The target is the PAS domain-containing protein from Rhodospirillaceae bacterium.

Target sequence: MKPSSNKAINTGALNSNVQPSIRNRVVELGENYWLSKCTGECLPARSDIDPLDFPTLLPQIILLDVRRDPWDFRFRLIGTNMVHHLSNDWTGSWMSGIEHMAPPSRIFTSCVKVATSGKPLRSDTPYVGPHQNFVRAEDVILPLARDGATPDMLLVFVEHFSKG

Starting binder sequence: MSIEEIIRKLLEFFKYTIKIQVEWDDLSPEYLKNEENKYELFLKFFKLMSDEFKEHGIELSEEELYFIFKKLLDQVLQ

Predicted complex (target, then binder):
Amino acid sequence: MKPSSNKAINTGALNSNVQPSIRNRVVELGENYWLSKCTGECLPARSDIDPLDFPTLLPQIILLDVRRDPWDFRFRLIGTNMVHHLSNDWTGSWMSGIEHMAPPSRIFTSCVKVATSGKPLRSDTPYVGPHQNFVRAEDVILPLARDGATPDMLLVFVEHFSKG
Amino acid sequence: MSIEEIIRKLLEFFKYTIKIQVEWDDLSPEYLKNEENKYELFLKFFKLMSDEFKEHGIELSEEELYFIFKKLLDQVLQ
Repeated sequence: MKPSSNKAINTGALNSNVQPSIRNRVVELGENYWLSKCTGECLPARSDIDPLDFPTLLPQIILLDVRRDPWDFRFRLIGTNMVHHLSNDWTGSWMSGIEHMAPPSRIFTSCVKVATSGKPLRSDTPYVGPHQNFVRAEDVILPLARDGATPDMLLVFVEHFSKG
Repeated sequence: MSIEEIIRKLLEFFKYTIKIQVEWDDLSPEYLKNEENKYELFLKFFKLMSDEFKEHGIELSEEELYFIFKKLLDQVLQ
């Protein structure tokens, strides 16, 4: 069971007091925060999202600009943990120009799905980064829309899991 | 952890959150040269900075926090 009414994450470490193995999944916290910013059927704009509402999650985010026709996604902002796992700071780069992410790739296809549907998409995948002690990753891709309807940015929360 | 290590870690954390907010809001260095705009941005961080320092037994005035904030912002904008 997930506590859907958890408070916004403040500073410092995630709360571990009660049942740390059951809660505090990054993708759940990120998606729940995003849901809290939706108004009716309207998607939140980037300006409705305040990074200081989730400061401890900032290392684990990616913000992408959406380009339609032809589809592509530009890295607007990459959290420091994500830079570590991507082995490069791709800020400013277009996804189609990066080996492993260029179409056809799973991440590119997923971004198109979210930008098309306007609905979140969760993934749970084997780890494909360079650090051998990691075994899988979870992400959620969340649409943002200046006009409330047509996604123009994607906010991604990512968590990597080590062996053990 | 020594108090020096705690302060160093707090300053890195604040600098990172400032960097993210500047990038998130697409704030230019020219916009942030204006002292009023800089102070307005600082106000978003006042509670975070004050609370984190207090959690470690460090009480700083608004003026002291603003001084620290400006130093960190300068580093972000380099």

Every structure and every binding outcome described here is a computed prediction; none of it has been measured.

## Trial 1: F13L, Y16L, I20V

Problem: The current lead is the starting design. Three replacements fall on the binder's first helix. Phe13 rests on the target's Pro55. Tyr16 lies against Leu58, Pro59 and Thr80, and its side chain hydrogen-bonds to the backbone of Leu58 and Thr80. Ile20 sits against Pro51, Leu58 and Leu77. Predicted binding after F13L, Y16L and I20V: up, down, or flat?

Solution: Down, by prediction. Leu13 only grazes Pro55. Leu16 keeps its three neighbors but loses both hydrogen bonds, since its side chain is purely hydrocarbon. Val20 holds the same contacts as before. The lost polar contacts and the thinner contact at 13 probably both matter, but the trial cannot separate them. The starting design remains the lead.

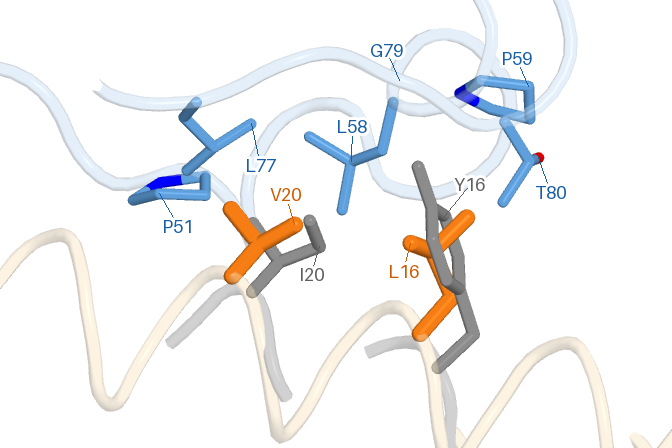
Y16L and I20V near the target's Pro51, Leu58, Pro59, Leu77, Gly79 and Thr80, with the old side chains in gray, the new ones in orange and the target's residues in blue. These views use one predicted model apiece and draw its polar contacts as dashes; the text counts only contacts that most of the models share.

## Trial 2: F45E

Problem: Phe45, on the binder's third helix, lies against the target's Leu52. The replacement puts a negatively charged side chain there. Would the F45E variant be predicted to bind the target weaker than the current lead, or stronger?

Solution: Weaker, most likely. Glu45 makes only slight contact with Leu52. Elsewhere the binder's Asp25 gains a salt bridge with the target's Arg46, yet Phe13 loses Pro55. The likely reason is that a charged group is a poor partner for greasy Leu52. Phe45 stays.

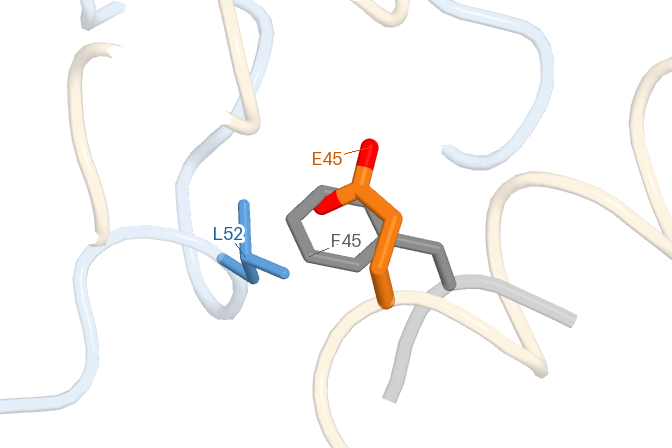
F45E beside the target's Leu52.

## Trial 3: Y16E

Problem: Tyr16 returns, this time alone. It touches the target's Leu58, Pro59 and Thr80, with side-chain hydrogen bonds to the backbone of Leu58 and Thr80. The replacement is shorter and negatively charged. Give me a call on Y16E: keep, cut, or indifferent?

Solution: Keep; predicted binding improves. Glu16 gives up Leu58 but stays against Pro59 and Thr80. Its side chain hydrogen-bonds to Thr80's backbone and also to Thr80's own side chain. The binder's Asp26 gains a salt bridge with Arg46. A polar, charged group probably suits Thr80 better than the aromatic ring does. Y16E is carried forward in the new lead.

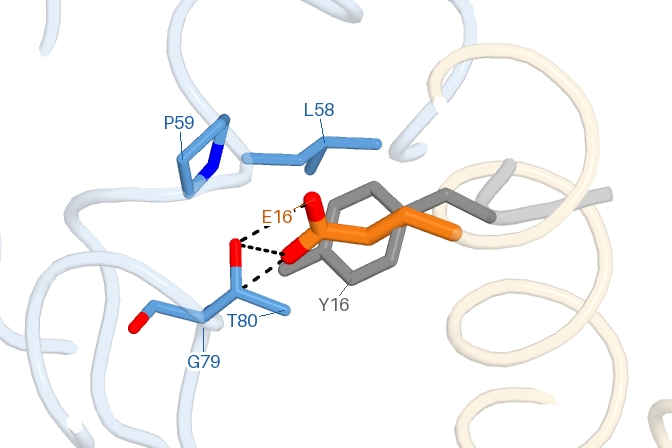
Y16E among the target's Leu58, Pro59, Gly79 and Thr80.

## Trial 4: K19S, K44P, S50K

Problem: These candidate positions lie mostly off the interface. Lys19 on helix 1 and Ser50 on helix 3 have no steady contact with the target, and Lys44 on helix 3 just brushes Leu52. Predicted binding after K19S, K44P and S50K: up, down, or flat?

Solution: Down, and by a large margin, in the prediction. The model gives no trustworthy placement of this variant on the target, so its contacts cannot be read. One plausible cause is K44P, because proline disrupts helices, but the three replacements were never tested apart. None is carried forward.

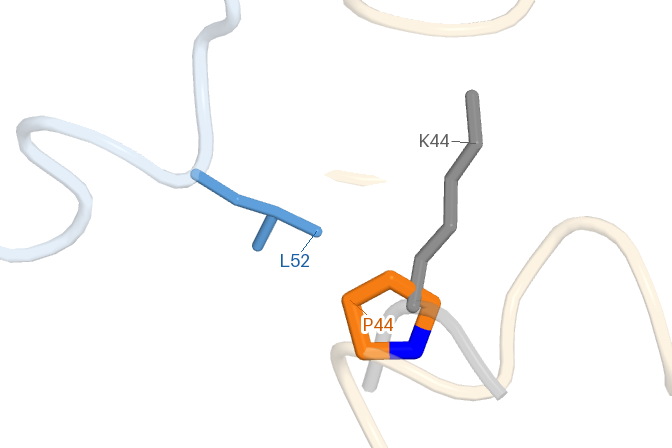
K44P laid onto the earlier design's pose, near the target's Leu52.

## Trial 5: I20F

Problem: Ile20 sits in a greasy patch formed by the target's Pro51, Leu58 and Leu77. The replacement is also greasy, but larger and aromatic. Would the I20F variant be predicted to bind weaker than the current lead, or stronger?

Solution: Weaker, most likely. Phe20 keeps all three neighbors and adds Ile61, but the whole binder shifts. Glu16 then loses its contact with Pro59 and its hydrogen bonds to Thr80. The extra bulk probably costs more at position 16 than it earns at 20. Ile20 stays.

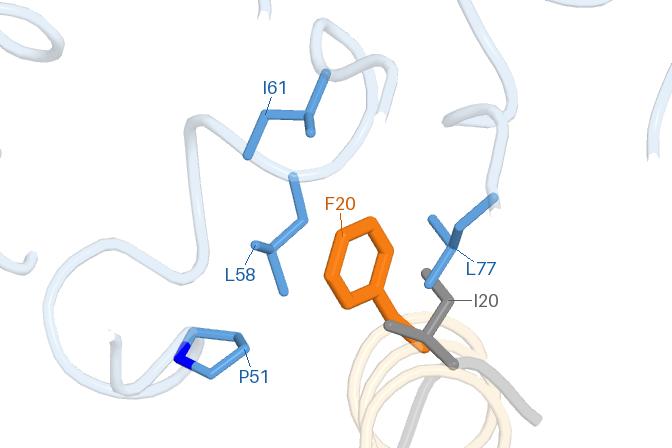
I20F against the target's Pro51, Leu58, Ile61 and Leu77.

## Trial 6: F13H, E16I, D26N

Problem: Phe13 rests on the target's Pro55. Glu16 touches Pro59 and Thr80 and hydrogen-bonds to Thr80 twice over, at its backbone and its side chain. Asp26, in the loop after helix 1, forms salt bridges with Arg46 and Arg76. Give me a call on F13H, E16I and D26N together: keep, cut, or indifferent?

Solution: Cut; predicted binding worsens greatly. His13 scarcely meets Pro55, Ile16 keeps only greasy contact with Thr80, and Asn26 just brushes Arg76. The pose shifts as well. Ile16 cannot hydrogen-bond through its side chain, and Asn26 has no charge to offer an arginine, so several losses probably add up. Their shares are unknown. The lead is unchanged.

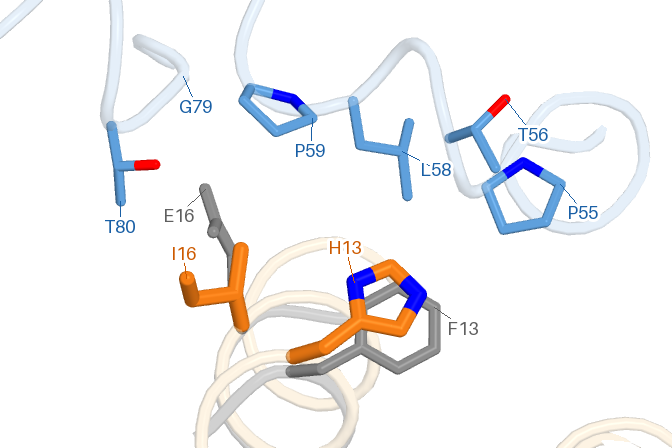
E16I and F13H near the target's Pro55, Thr56, Leu58, Pro59, Gly79 and Thr80.

## Trial 7: R8K

Problem: Arg8, on helix 1, has no steady contact with the target. The replacement keeps the positive charge. Predicted binding after R8K: up, down, or flat?

Solution: Flat, by prediction. Lys8 has no steady contact either. A like-for-like charge swap away from the target probably has little to act on. Arg8 stays.

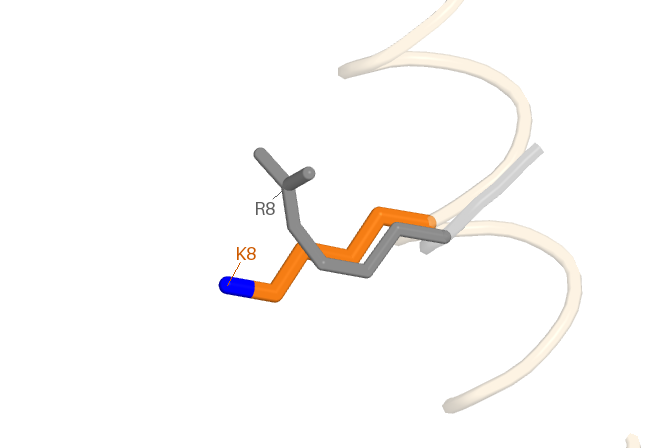
R8K, with no target residue close enough to be drawn.

## Trial 8: T17V, Q21K, D51K

Problem: Thr17, on helix 1, lies against the target's Leu52 and Leu58. Gln21, one turn along, rests on Pro51. Asp51, on helix 3, has no steady contact. Would the variant with T17V, Q21K and D51K be predicted to bind weaker than the current lead, or stronger?

Solution: Stronger, most likely, and by a large margin. Val17 sits against Pro55 and Leu58. Lys21 forms a salt bridge with the target's Asp50 while touching Pro51 and Leu52. Lys51 only skims Asn10. On helix 3, Glu52 now meets Ala13, with a side-chain hydrogen bond to its backbone, and His56 reaches Leu14. The new charge pairing at Asp50 is a likely contributor, though the trio was not split. All three replacements join Y16E in the new lead.

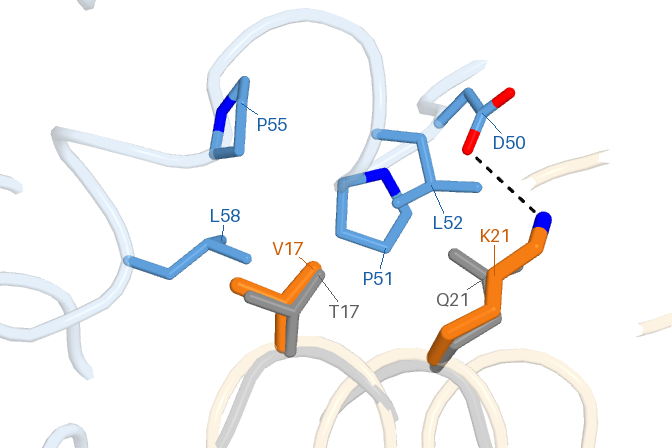
Q21K and T17V among the target's Asp50, Pro51, Leu52, Pro55 and Leu58.

## Trial 9: L10A, V17Y, F45V

Problem: Leu10, on helix 1, rests on the target's Leu14. Val17 touches Pro55 and Leu58, and Phe45 touches Leu52. Give me a call on L10A, V17Y and F45V: keep, cut, or indifferent?

Solution: Cut; predicted binding worsens greatly. Ala10 loses Leu14. Tyr17 gains Leu52 beside its old neighbors, and Val45 still meets Leu52, but Phe13 loses Ala13, Pro55 and Thr56. Alanine is probably too small to replace Leu10, and the bulky Tyr17 may disturb Phe13. The blame cannot be divided. The lead stands.

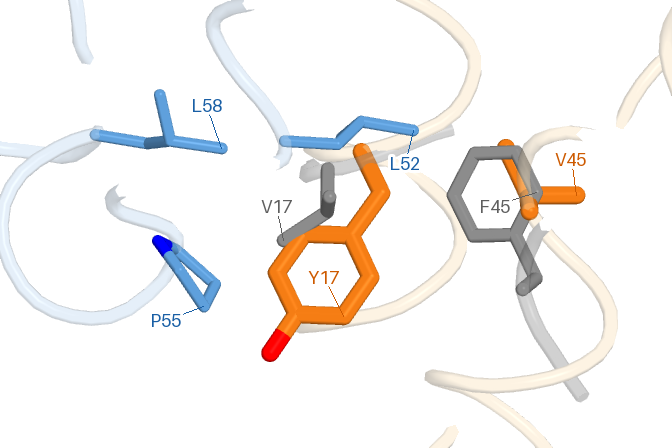
V17Y and F45V near the target's Leu52, Pro55 and Leu58.

## Trial 10: E16W

Problem: Glu16 touches Pro59 and Thr80 and hydrogen-bonds to Thr80's backbone and side chain. The replacement is the largest aromatic residue, tested alone. Predicted binding after E16W: up, down, or flat?

Solution: Down, by a large margin, in the prediction. Trp16 covers more of the target, meeting Leu58, Pro59, Gly79 and Thr80, but the hydrogen bonds to Thr80 are gone. Leu10 also loses Leu14, and Phe13 loses Ala13 and Thr56. Greasy coverage probably does not repay the lost polar contacts. Glu16 stays.

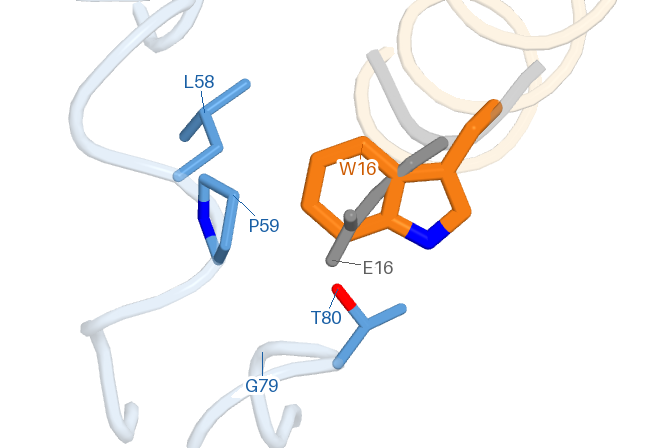
E16W among the target's Leu58, Pro59, Gly79 and Thr80.

## Trial 11: D26E

Problem: Asp26, in the loop after helix 1, makes a salt bridge with the target's Arg46. The replacement has the same charge on a longer side chain. Would the D26E variant be predicted to bind weaker than the current lead, or stronger?

Solution: Probably neither; roughly equal. Glu26 keeps the salt bridge with Arg46 and adds one with Arg76. Keeping the negative charge probably explains the steady result, while the extra bridge brings no visible gain. Asp26 stays.

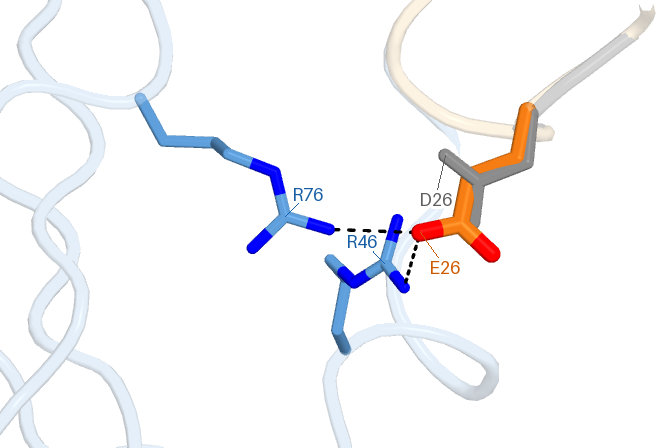
D26E between the target's Arg46 and Arg76.

## Trial 12: V17L, E23M, E55S

Problem: Val17 touches the target's Pro55 and Leu58. Glu23, near the end of helix 1, lightly brushes Arg46 and Leu77. Glu55, on helix 3, lightly brushes Gly12. Give me a call on V17L, E23M and E55S: keep, cut, or indifferent?

Solution: Cut; predicted binding worsens. Leu17 adds Leu52, and Met23 now sits firmly against Leu77, but Ser55 touches nothing steadily. Phe13 loses Thr56, and Glu52 loses Ala13 along with its hydrogen bond there. Added greasy contact apparently does not make up for these losses, though which replacement causes them is unclear. The lead is unchanged.

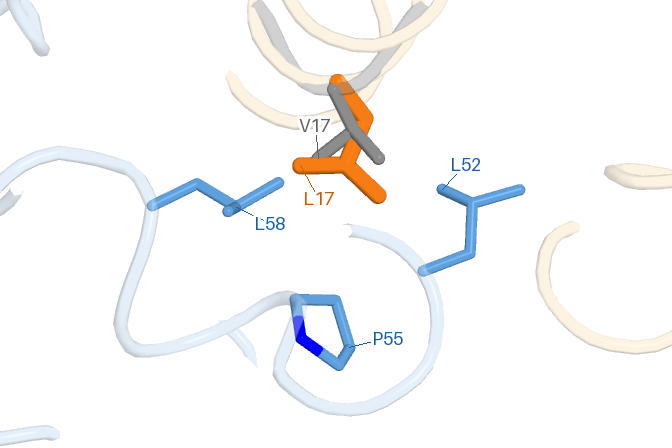
V17L near the target's Leu52, Pro55 and Leu58.

## Trial 13: L10F, K21R, E52I

Problem: Leu10 rests on the target's Leu14. Lys21 pairs with Asp50 and lies against Pro51 and Leu52. Glu52, on helix 3, touches Ala13 and hydrogen-bonds to its backbone. Predicted binding after L10F, K21R and E52I: up, down, or flat?

Solution: Down, by a large margin, in the prediction. Arg21 reproduces every contact of Lys21, including the salt bridge. Phe10 loses Leu14, and Ile52 loses Ala13, having no polar side chain to hydrogen-bond with. The damage therefore probably comes mostly from positions 10 and 52, in unknown shares. None of the three is kept.

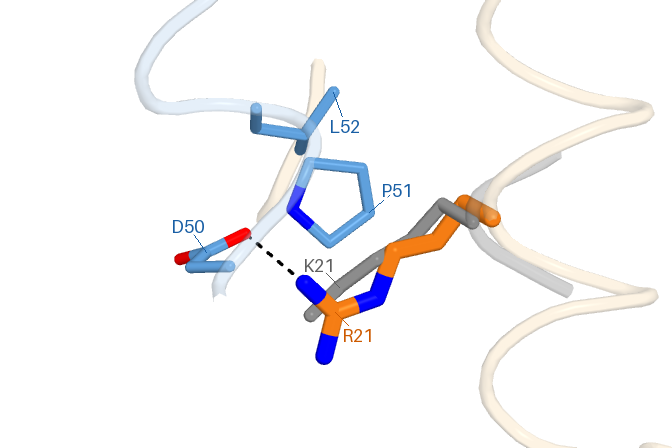
K21R with the target's Asp50, Pro51 and Leu52.

## Trial 14: K21L, W24Y, E55L

Problem: Lys21 pairs with Asp50 and touches Pro51 and Leu52. Trp24 lies against Arg46, Ile49, Pro51, Leu63 and Leu155, and its side chain hydrogen-bonds to the backbone of Arg46 and Ile49. Glu55 brushes Gly12. Would this triple variant be predicted to bind weaker than the current lead, or stronger?

Solution: Weaker, most likely, and by a large margin. Leu21 keeps its greasy neighbors but, uncharged, cannot pair with Asp50. Tyr24 keeps its side-chain hydrogen bonds and gains Leu77, but loses Leu155. Leu55 touches nothing steadily, and Asp26 loses its salt bridge with Arg46. The lost charge pairing is a probable factor among several. The lead stands.

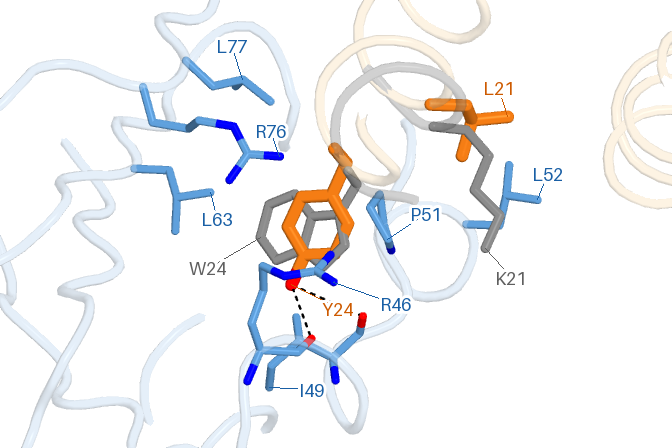
W24Y and K21L among the target's Arg46, Ile49, Pro51, Leu52, Leu63, Arg76 and Leu77.

## Trial 15: E16W, V17I, F45Y

Problem: Glu16 hydrogen-bonds to Thr80 and touches Pro59, Val17 touches Pro55 and Leu58, and Phe45 touches Leu52. Give me a call on E16W, V17I and F45Y: keep, cut, or indifferent?

Solution: Cut; predicted binding worsens greatly. No reliable pose emerges, so there are no new contacts to interpret. E16W alone was already predicted to be far worse, and it probably weighs heavily here too. What V17I and F45Y add remains open. All three old residues stay.

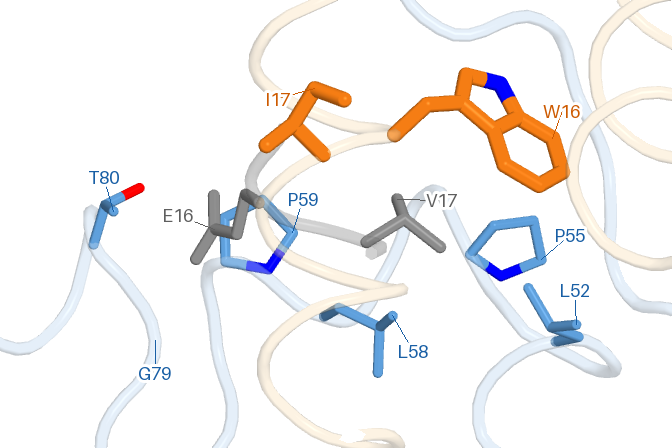
E16W and V17I laid onto the earlier design's pose, near the target's Leu52, Pro55, Leu58, Pro59, Gly79 and Thr80.

## Trial 16: F45V, E52L, H56Y

Problem: All three positions are on helix 3. Phe45 touches Leu52, Glu52 touches Ala13 and hydrogen-bonds to its backbone, and His56 rests on Leu14. Predicted binding after F45V, E52L and H56Y: up, down, or flat?

Solution: Down, by prediction. Val45 still meets Leu52, but Leu52 of the binder and Tyr56 both lose steady contact with the target. Phe13 also loses Ala13, and Val17 loses Pro55. Leucine's lack of a polar group probably accounts for the missing hydrogen bond at Ala13. The lead is unchanged.

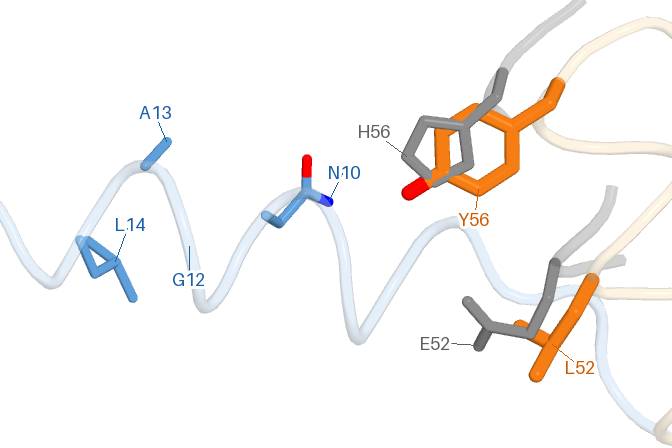
H56Y and E52L near the target's Asn10, Gly12, Ala13 and Leu14.

## Trial 17: I6L, E23K, F45Y

Problem: Ile6, early in helix 1, brushes the target's Leu14. Glu23 brushes Arg46 and Leu77, and Phe45 lies against Leu52. Would the variant with I6L, E23K and F45Y be predicted to bind weaker than the current lead, or stronger?

Solution: Weaker, most likely. Leu6 loses its light touch, Lys23 makes only glancing contacts, now including Thr91, and Tyr45 still meets Leu52. Leu10 loses Leu14, Phe13 loses Ala13, and Glu52 loses its hydrogen bond to Ala13. Lys23 also places a positive charge near positive Arg46, which may hurt, but the trial does not isolate it. None is carried forward.

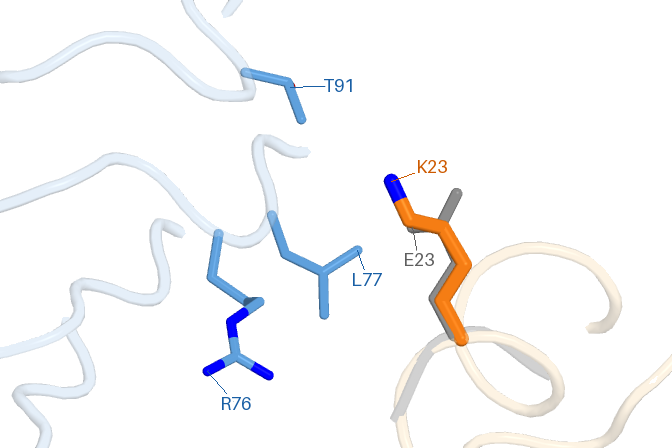
E23K near the target's Arg76, Leu77 and Thr91.

## Trial 18: E23M, W24Y, K44H

Problem: Glu23 brushes Arg46 and Leu77. Trp24 spans Arg46, Ile49, Pro51, Leu63 and Leu155, with side-chain hydrogen bonds to the backbone of Arg46 and Ile49. Lys44 grazes Leu52. Give me a call on E23M, W24Y and K44H: keep, cut, or indifferent?

Solution: Cut; predicted binding worsens. Met23 settles against Leu77, and His44 still only grazes Leu52. Tyr24 gains Leu77 but loses Leu155 and the hydrogen bond to Ile49, while Lys21 loses Pro51. Tyrosine's smaller aromatic side chain probably fills this site less well than tryptophan. The lead keeps its old residues.

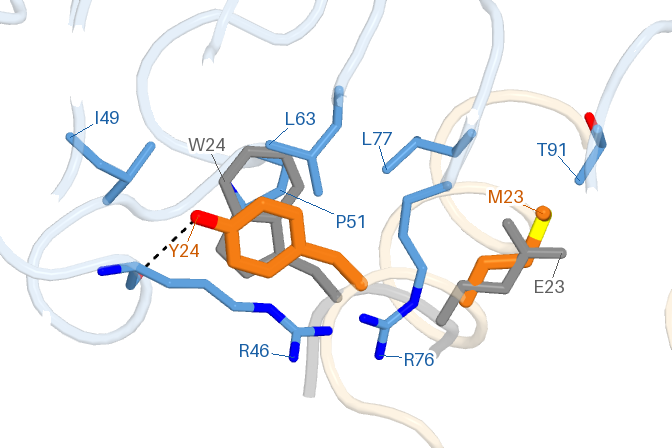
W24Y and E23M among the target's Arg46, Ile49, Pro51, Leu63, Arg76, Leu77 and Thr91.

## What this target wants from a binder

The best design overall is the lead from Trial 8, which carries Y16E, T17V, Q21K and D51K. It is predicted to bind far better than the starting design.

Final binder sequence: MSIEEIIRKLLEFFKEVIKIKVEWDDLSPEYLKNEENKYELFLKFFKLMSKEFKEHGIELSEEELYFIFKKLLDQVLQ

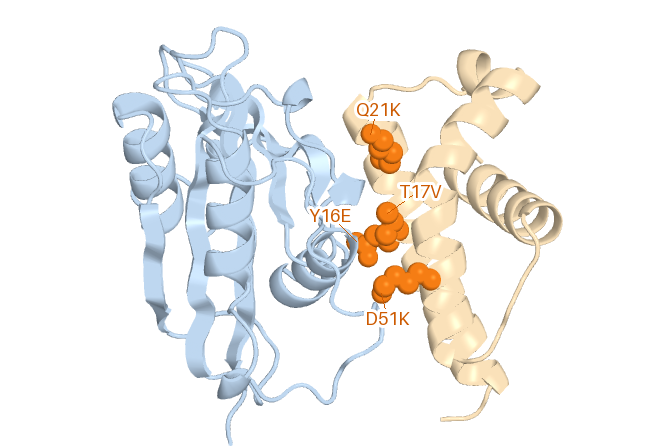
The whole final complex, with the target in pale blue, the binder in pale orange and the side chains that differ from the start as orange spheres.

The predictions favor a first helix that is greasy along most of its contact face, with polar or charged groups at chosen points. Position 16 gives the clearest lesson. Glutamate, hydrogen-bonded to the target's Thr80, beats tyrosine and tryptophan in single tests, and variants with leucine or isoleucine there also fare worse, though in company.

Position 20 favors isoleucine over the bulkier phenylalanine. Leucine at 10 and phenylalanine at 13 serve the greasy surface around Leu14, Ala13, Pro55 and Thr56, and every group of replacements that alters either one loses ground. Valine at 17 belongs to the best set, while groups with leucine, isoleucine or tyrosine there do worse. Tryptophan at 24 looks worth keeping, since both groups with tyrosine decline.

Charge should match the target. A positive residue at 21 can pair with Asp50; arginine keeps that contact, but its own effect is unresolved. A negative residue at 26 faces Arg46, and aspartate and glutamate appear interchangeable.

On helix 3, position 45 needs a greasy side chain against Leu52, and the single test argues against glutamate. Valine and tyrosine still reach Leu52, but only in groups that decline. Glutamate at 52 and histidine at 56 support the contacts with Ala13 and Leu14, though neither was tested alone.

The predictions advise against trading Thr80's hydrogen bonds for greasy bulk, placing charge against Leu52, or counting added contacts as a gain in themselves. Proline within helix 3 is a reasonable suspect, not a proven fault.